# Designing an antibody Fv against a putative Fis-like DNA-binding protein

The target is a putative Fis-like DNA-binding protein: MTERNLLSSERSSHLSGTLADPSDSAQPQPLREAVEMAMRRYFEHLDGSQTTDLYAMVMAEVEAPLLACVMEHTDGNQTRAADVLGLNRGTLRKKLKLYGLIESDAP

The starting Fv, numbered sequentially along each chain: VH: EVQLVQSGAEVKKPGESLKISCKGSGYSSTSNLIGWVRQMPGKGLEWMGIINLKFSVKRYSPSFQGQVTISADKSISTAYLQWSSLKASDTAMYYCARAASGPRPLDFWGQGTLVTVSS VL: DIVMTQSPDSLAVSLGERATINCKSSQSVYNDELGLNLLAWYQQKPGQPPKLLIYWASIRASGVPDRFSGSGSGTDFTLTISSLQAEDVAVYYCQQSLEGRSTFGQGTKVEIK

Predicted complex (target, then binder):
């Protein structure tokens, strides 16, 4: 599972519908299909429990690796990362602190 | 399967230095955090701090800030907890534990390293 | 620093009966950016490391029996064991992880009456 795979997918599609997904497949899989498969698996294994926080759970699970990968790609440069993500720099910093990707200002 | 293997028990005298380790395996190397937890004999759990293995971003409990050093060597998926000068009050069990991301809990725990500091 | 206070400190419950442990935080552990309460519950049996039971207040960790459940929000949280088994004798800890720094409650010892 290398970042070269993501770069290759990005060159070929610019995220228009294809990302390399090396987890369970020998073939590239669009991000939308990977998410759908994960959600189908989640609901298949739901043990009769009710959840009201599903949106929050899914977004946190997706956001964590997204931010980590972009920070690695930009060698920790927050300004470049904000540009790549298309986010306000202040918004990005708040998220990065949340996910433990940059140091907190608290003592 | 995720596994965390800690270095062996230590018997030390006050004033000595010590560095204990926590080696992880069975998870991706992208964005795991390793936390350190102290448990003094007969007492509860105390969160000491946490480090992101990839980026070496770390945070300490105020109670432990300046008392220990948390560090990592990402090339071998290992986190460290270090004292420059041990005290008898540092006698405790020390656990490491993994979080898959900042908001995620400590879902896999090491076996613990018993540190005994006595004159 | 967010103080986590558990009640009771110890609890004796008959086999098959319900055990209820409360955890109160000195301030809300709800994270607005995520929309989640950053609260977890751990079980520690004698001579063993802690084991994760519940996270984000109510989500059961993989492999944890469904007799364990978590509820609550903001500052007040509850761990419930619907039908206590012999293997559930342990100390239980709540933990908050708001703002990337964490604190544990003092622990609640559960015994068989």
């Amino acid at each position: 599972m290398t970042e070269r795979n993501l770069l290759s997918s990005e060159r070929s599609s610019h995220l228009s519908g294809t990302l390399a997904d090396p987890s369970d497949s020998a073939q590239p899989q669009p991000l939308r299909e990977a998410v759908e498969m994960a959600m189908r698996r989640y609901f298949e294994h739901l043990d009769g429990s009710q959840t009201t926080d599903l949106y929050a759970m899914v977004m946190a699970e997706v956001e964590a690796p997204l931010l980590a990968c972009v920070m690695e790609h930009t060698d920790g440069n927050q300004t470049r990362a904000a540009d790549v993500l298309g986010l306000n720099r202040g918004t990005l910093r708040k998220k990065l602190k949340l996910y433990g990707l940059i140091e907190s200002d608290a003592p | 399967e995720v596994q965390l293997v800690q270095s062996g028990a230590e018997v030390k005298k006050p004033g000595e230095s010590l560095k204990i380790s926590c080696k992880g395996s069975g998870y991706s190397s992208t964005s795991n955090l390793i936390g350190w937890v102290r448990q003094m004999p007969g007492k509860g759990l105390e969160w000491m701090g946490i480090i992101n293995l990839k980026f070496s971003v770390k945070r300490y409990s105020p109670s432990f800030q300046g008392q220990v050093t948390i560090s990592a060597d990402k090339s071998i998926s290992t986190a460290y907890l270090q004292w420059s000068s041990l005290k008898a009050s540092d006698t405790a069990m020390y656990y490491c534990a993994r979080a898959a991301s900042g908001p995620r809990p400590l879902d896999f725990w090491g076996q613990g390293t018993l540190v005994t500091v006595s004159s | 620093d967010i103080v986590m206070t558990q009640s009771p400190d110890s609890l004796a419950v008959s086999l098959g009966e319900r055990a209820t442990i409360n955890c109160k935080s000195s301030q809300s552990v709800y994270n607005d950016e995520l929309g989640l309460n950053l609260l977890a519950w751990y079980q520690q049996k004698p001579g063993q490391p802690p084991k994760l039971l519940i996270y984000w207040a109510s989500i059961r960790a993989s492999g944890v029996p469904d007799r364990f459940s978590g509820s609550g929000s903001g500052t007040d949280f509850t761990l419930t064991i619907s039908s206590l088994q012999a293997e559930d004798v342990a100390v239980y800890y709540c933990q908050q992880s708001l703002e990337g720094r964490s604190t544990f409650g003092q622990g609640t010892k559960v015994e068989i009456k």

All structures and binding effects here are computed, not measured.

## CDR-H3 and CDR-H2

The first design is heavy Pro103→Phe, replacing a CDR-H3 proline that rests against target Leu98 and Tyr99. Relative to the starting Fv, our initial reference, it is predicted to be a much poorer binder. No reliable pose emerges, so contacts cannot tell us why.

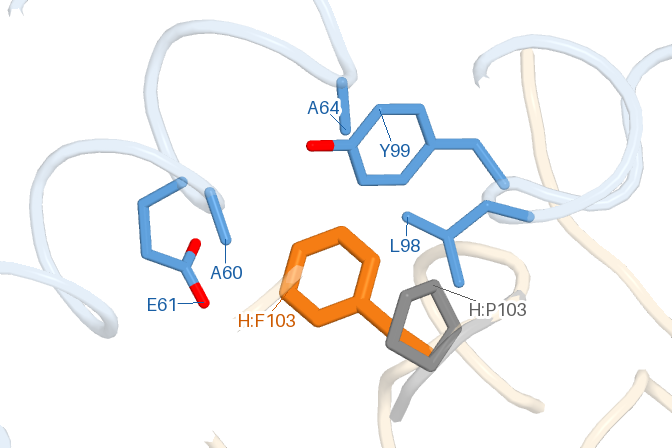
Heavy Pro103→Phe near target Ala60, Leu98 and Tyr99, with the old side chain gray, the new one orange and the target blue. In every panel, a dashed line is a polar contact in that particular model; the text follows the consensus of the predictions, so the two can differ.

Heavy Val57, in CDR-H2, lies along target Leu101, Ile102 and Glu103. Following Val57→Ala, the modelled complex is more stable, and this becomes the reference. Alanine gives up Leu101 but keeps the other two, suggesting that valine is slightly too bulky beside this target loop.

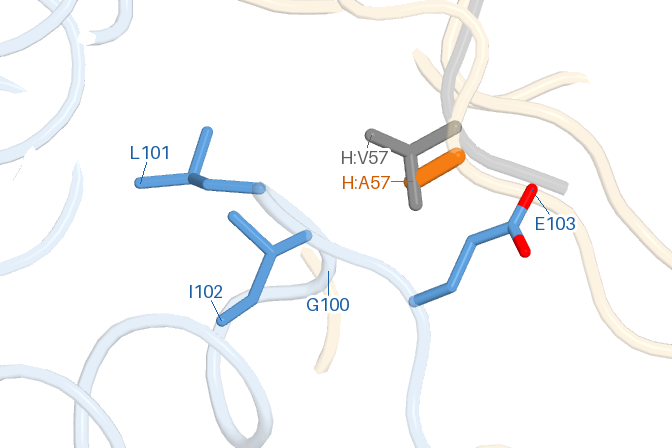
Heavy Val57→Ala beside target Leu101, Ile102 and Glu103.

Heavy Pro103→Phe returns on the new reference, where proline still touches target Leu98 and Tyr99. Predicted binding goes sharply down. The ring meets target Ala60 and Tyr99, but both it and light Glu33 lose Leu98. It is probably too large for the site.

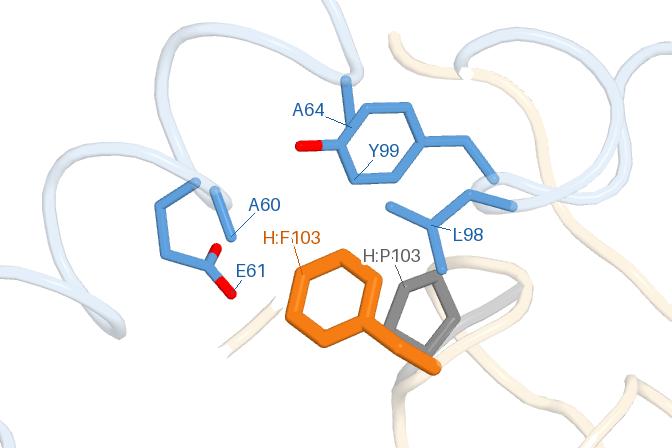
Heavy Pro103→Phe among target Ala60, Leu98 and Tyr99.

Next door, heavy Gly102 makes a backbone-to-backbone hydrogen bond with target Tyr99. With Gly102→Leu in place, the target is predicted to be engaged better, and the edit is carried forward. Leucine keeps that bond and covers target Leu98, Tyr99 and Gly100, while heavy Thr30 gains target Ala68. The added nonpolar burial seems to outweigh a lost salt bridge between light Glu33 and target Lys95.

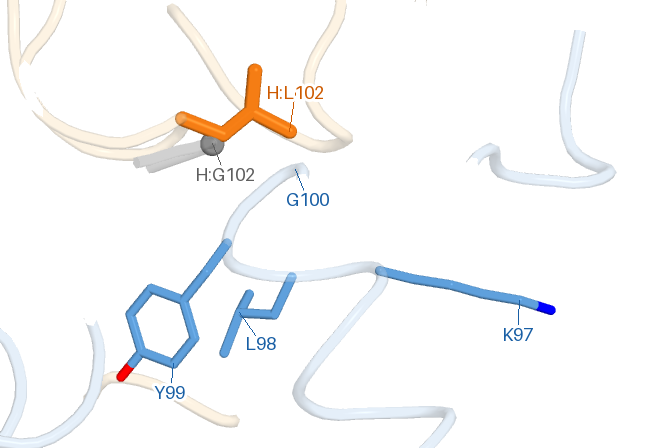
Heavy Gly102→Leu beside target Leu98, Tyr99 and Gly100.

## CDR-L2 and CDR-H1

Light Ile59→Asn changes a CDR-L2 residue touching target Met57. It leaves predicted affinity about unchanged, and the reference stays. Asparagine still reaches Met57, so a hydrophobic side chain seems optional here. Heavy Thr30 trades target Ala68 for Pro65 at no apparent cost.

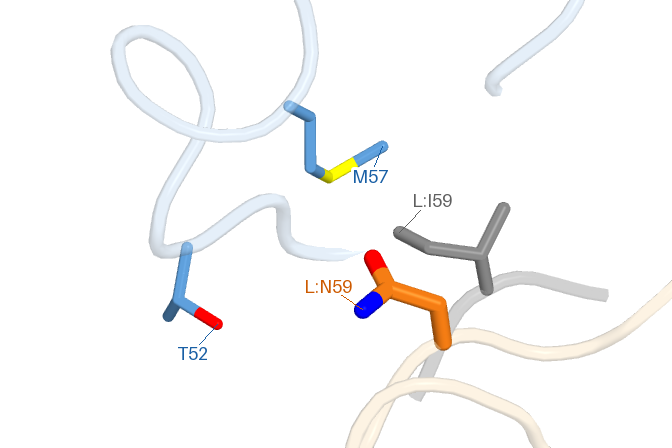
Light Ile59→Asn near target Thr52 and Met57.

Heavy Ser28, in CDR-H1, has no persistent target contact. Computed affinity following Ser28→Tyr turns out much the same, and the edit is not kept. Tyrosine reaches target Glu10 and Arg11, but leaning on these polar N-terminal residues apparently adds little.

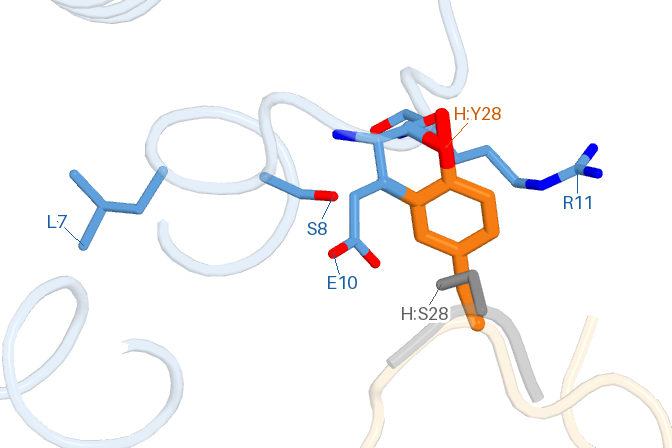
Heavy Ser28→Tyr near target Glu10 and Arg11.

## CDR-L1 and the loops facing the target's tail

Next comes heavy Lys54→Arg + heavy Arg59→Lys + light Leu36→Tyr + light Arg101→Met. In the reference, Lys54 forms a salt bridge with target Glu72, and Leu36 touches target Ala56 and Met57. Arg59 hydrogen-bonds to the target backbone at Lys97 and Ile102, and Arg101 at Ala106.

The combination makes a much poorer predicted binder, with a shifted pose. Arg54 keeps the bridge and Tyr36 gains backbone bonds to target Asp53 and Met57, but Lys59 only grazes target Ser104 and Met101 has no steady partner. Losing both arginines' backbone bonds is a plausible cause, though none of the edits is isolated.

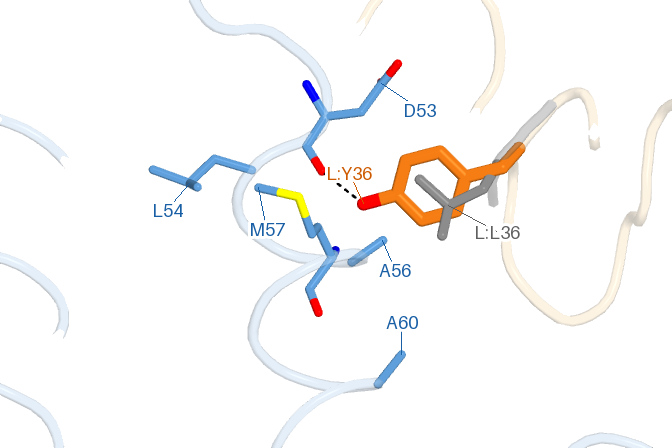
Light Leu36→Tyr beside target Asp53, Ala56 and Met57.

Light Leu36→Ile changes that CDR-L1 contact with target Ala56 and Met57 by itself. The modelled complex is less stable. Isoleucine merely brushes target Asp53 and Ala56 and loses Met57, probably because branching nearer the backbone changes its reach.

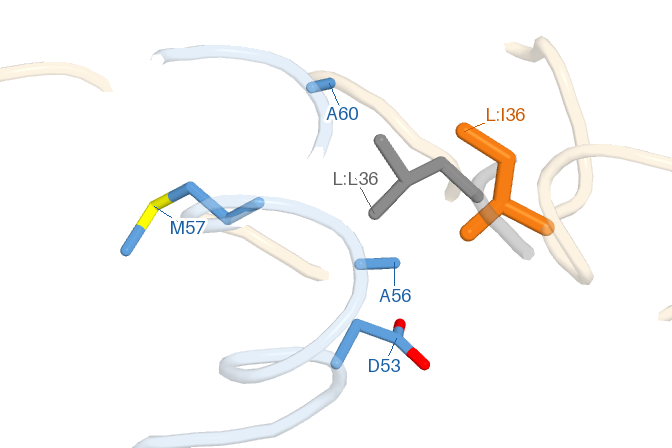
Light Leu36→Ile near target Asp53, Ala56 and Met57.

Now take heavy Leu33→Gln + heavy Ala57→Ile + light Leu34→Gly + light Ser62→Arg. Leu33 skims target Tyr99 and Gly100, Ala57 meets target Ile102 and Glu103, Leu34 lies against target Leu98 and Tyr99, and Ser62 has no stable contact.

With these applied, binding is expected to fall steeply. Gln33 bonds to the target Gly100 backbone, Ile57 adds target Leu101, Gly34 loses most of leucine's packing, and Arg62 stays unengaged. The pose moves, separating heavy Asn52 from target Gly100 and heavy Phe55 from target Met71. Crowding at heavy 57 and a gap at light 34 may both contribute.

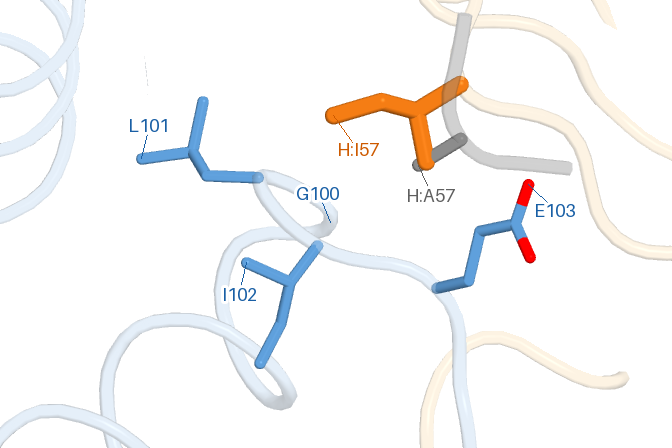
Heavy Ala57→Ile beside target Leu101, Ile102 and Glu103.

Heavy Ala57→Leu alone replaces the methyl group facing target Ile102 and Glu103. The target is predicted to be engaged far worse than by the reference. Leucine adds target Leu101, but the pose shifts and the same Asn52 and Phe55 contacts disappear. Extra bulk seems to lever CDR-H2 out of position.

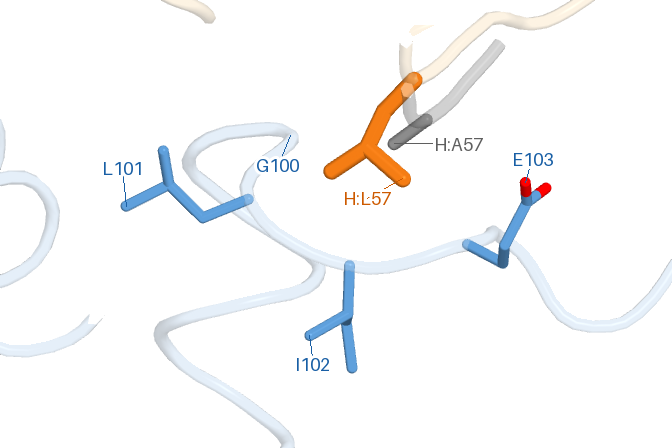
Heavy Ala57→Leu beside target Leu101, Ile102 and Glu103.

Heavy Leu102→Pro replaces the residue covering target Leu98 to Gly100 and bonding to the Tyr99 backbone. It greatly lowers predicted affinity. Proline touches only Tyr99, the hydrogen bond goes, and in the shifted pose heavy Pro103 loses its packing with target Tyr99, as does heavy Arg104 with target Glu61. Lacking an amide hydrogen, and following into a second proline, the new residue likely distorts CDR-H3.

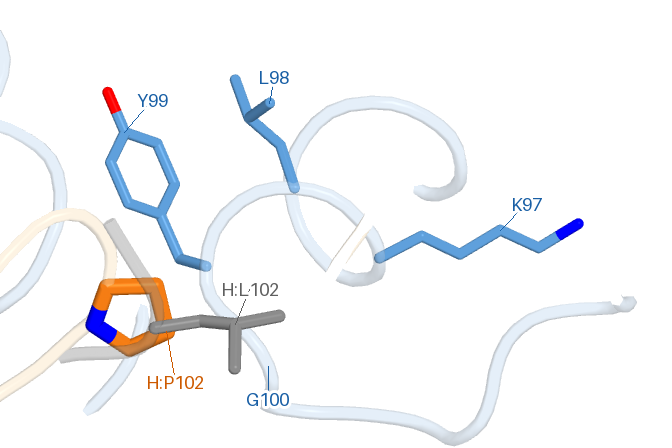
Heavy Leu102→Pro near target Leu98, Tyr99 and Gly100.

## The rim and the surface around target Leu98

In heavy Gly26→Asn + heavy Lys58→His + light Glu33→Ile + light Ile59→Val, Gly26 starts without a steady contact and Lys58 bonds through its backbone to target Glu103. Glu33 touches target Leu98 and forms a salt bridge with target Lys94, while Ile59 meets target Met57.

Computed affinity turns out far lower. Asn26 remains unengaged, His58 adds a bond to Glu103, Val59 keeps Met57, and Ile33 retains only Leu98. The missing salt bridge may matter, but so might losing glycine's backbone freedom, and this design cannot separate them.

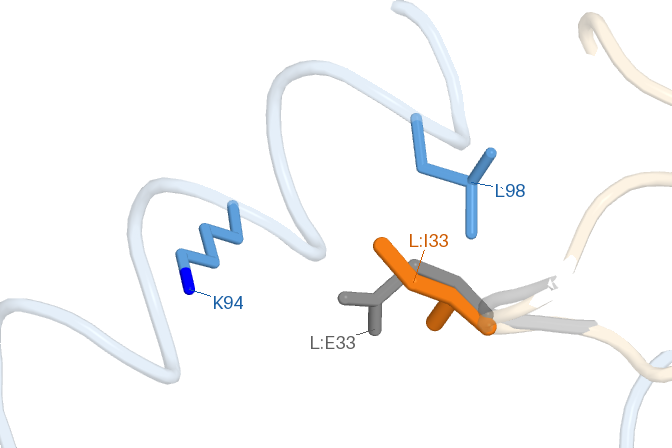
Light Glu33→Ile near target Lys94 and Leu98.

Heavy Ser56→Asp alters a CDR-H2 residue that only grazes target Glu103. The result is a roughly equivalent predicted binder, and the reference stands. Aspartate is equally peripheral, presumably too exposed for the like charges to matter.

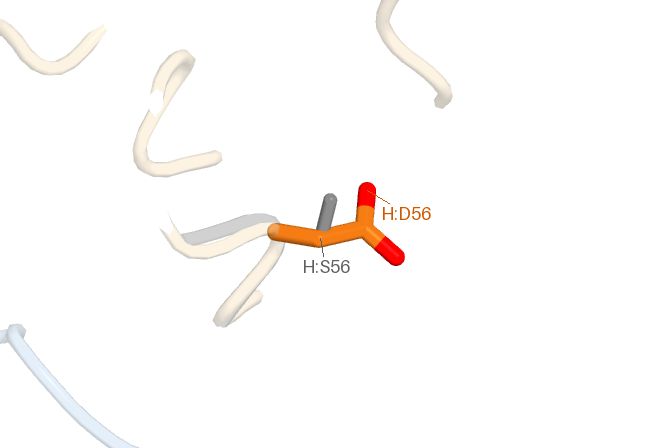
Heavy Ser56→Asp, with no target residue near enough to draw.

Light Leu34 sits against target Leu98 and Tyr99. Following Leu34→Tyr, the modelled complex is much less stable. Tyrosine keeps both contacts and bonds to the Leu98 backbone, but heavy Arg59 and Leu102 lose their bonds to target Ile102 and Tyr99. The larger ring probably nudges the stretch of target that the heavy chain holds.

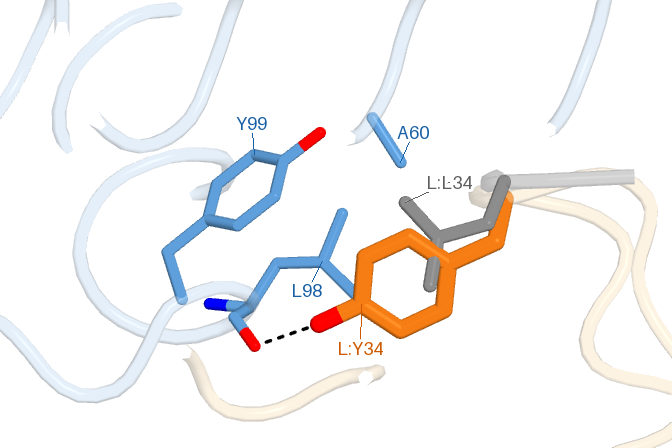
Light Leu34→Tyr among target Ala60, Leu98 and Tyr99.

Heavy Gly26→Pro + light Trp56→Gly + light Ser58→Thr + light Glu99→Leu changes a tryptophan lying across target Met57 and Glu61, a serine skimming target Thr52, and two residues without steady contacts. Predicted binding drops heavily.

The pose shifts, with Gly56 just brushing target Asp53. Thr58 gains a hydrogen bond to Thr52, Leu99 grazes target Ser104, and Pro26 finds no partner. Removing the broad indole surface is the likeliest cause, although it is not tested alone.

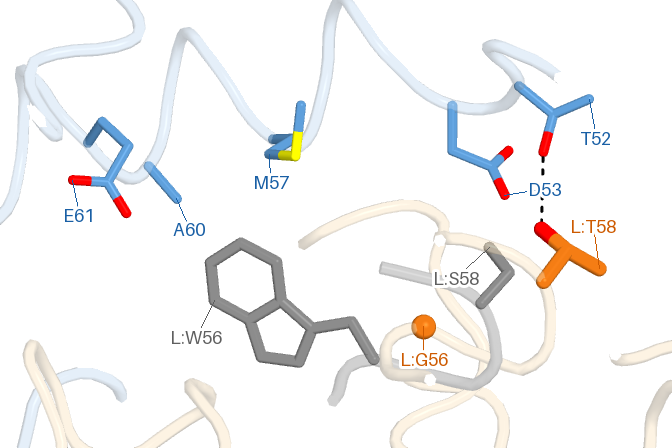
Light Trp56→Gly + light Ser58→Thr near target Thr52, Met57 and Glu61.

## The heavy-chain loops around target Gly100

Heavy Ala57→Thr returns to the position facing target Ile102 and Glu103. The target is predicted to be engaged worse than by the reference. Threonine keeps those contacts and bonds to the target Gly100 backbone, but heavy Arg59 and Leu102 lose their bonds to target Ile102 and Tyr99. As with valine and leucine, size looks like the problem.

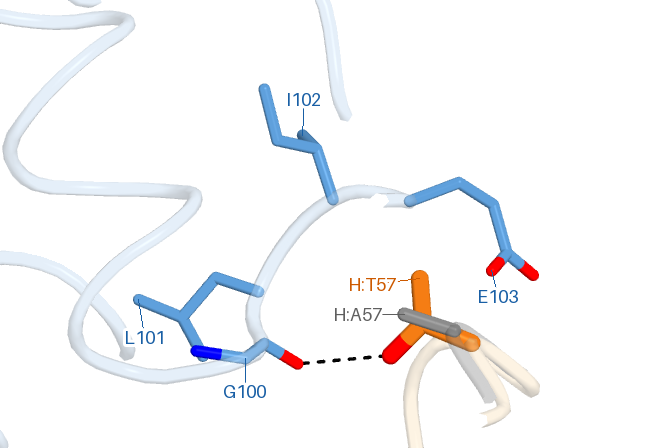
Heavy Ala57→Thr beside target Gly100, Ile102 and Glu103.

Consider heavy Thr30→Pro + Leu33→His + Lys54→His + Pro103→Val, all on the same chain. Thr30 touches target Ala68, Cys69 and Glu72, Leu33 skims target Tyr99 and Gly100, Lys54 forms its salt bridge with Glu72, and Pro103 now contacts only Tyr99.

Together they raise predicted affinity, giving a new reference. Pro30 keeps threonine's contacts, His33 bonds to the Gly100 backbone, and His54 touches Glu72 without the bridge. Val103 reaches both target Leu98 and Tyr99, and light Trp56 gains target Ala60. Heavy Asn52, Arg59 and Leu102 lose bonds to target Gly100, Ile102 and Tyr99 respectively, so those bonds are not indispensable. Closer packing may compensate, but no single edit can take the credit.

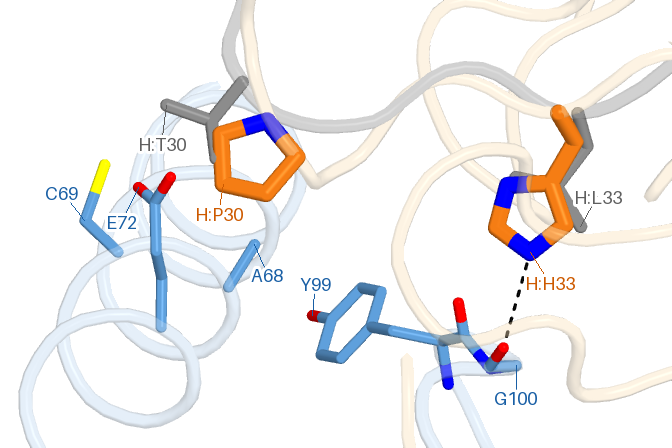
Heavy Thr30→Pro + heavy Leu33→His near target Ala68, Cys69, Glu72 and Gly100.

## What the target wants

The best design overall carries heavy Thr30→Pro + Leu33→His + Lys54→His + Val57→Ala + Gly102→Leu + Pro103→Val. It has a confidently modelled interface and is predicted to bind far better than the starting Fv.

Its sequence is: VH: EVQLVQSGAEVKKPGESLKISCKGSGYSSPSNHIGWVRQMPGKGLEWMGIINLHFSAKRYSPSFQGQVTISADKSISTAYLQWSSLKASDTAMYYCARAASLVRPLDFWGQGTLVTVSS VL: DIVMTQSPDSLAVSLGERATINCKSSQSVYNDELGLNLLAWYQQKPGQPPKLLIYWASIRASGVPDRFSGSGSGTDFTLTISSLQAEDVAVYYCQQSLEGRSTFGQGTKVEIK

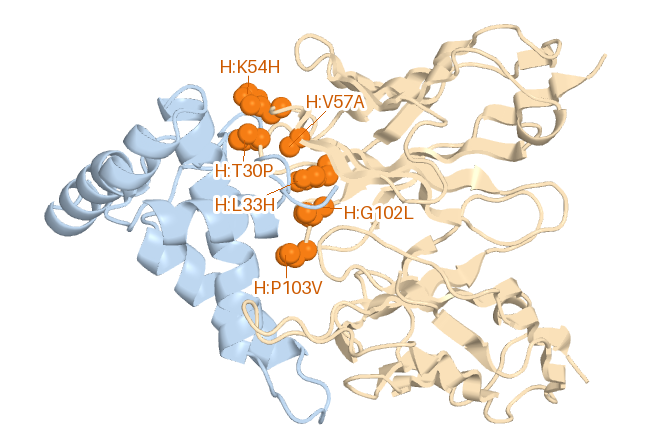
The final complex, with the target pale blue, the binder pale orange and side chains that differ from the start as orange spheres.

The predictions favor medium-sized aliphatic side chains around target Leu98 and Tyr99: leucine at heavy 102 and light 34, and valine or proline at heavy 103. Beside target Ile102 and Glu103, they favor alanine at heavy 57. Near target Met57, leucine suits light 36, and tryptophan at light 56 looks worth keeping, while light 59 tolerates asparagine.

The best model also sets heavy Pro30, His54 and Phe55 against the target helix bearing Glu72, and pairs heavy Arg104 with target Glu61. Heavy His33, heavy Arg59 and light Arg101 bond to the target backbone, although none is tested alone.

The predictions argue against aromatic rings at heavy 103 or light 34, proline at heavy 102, isoleucine at light 36 and extra bulk at heavy 57. Peripheral edits at heavy 28 and 56 offer little, and a new hydrogen bond seldom helps the modelled complex when its neighbors lose their fit.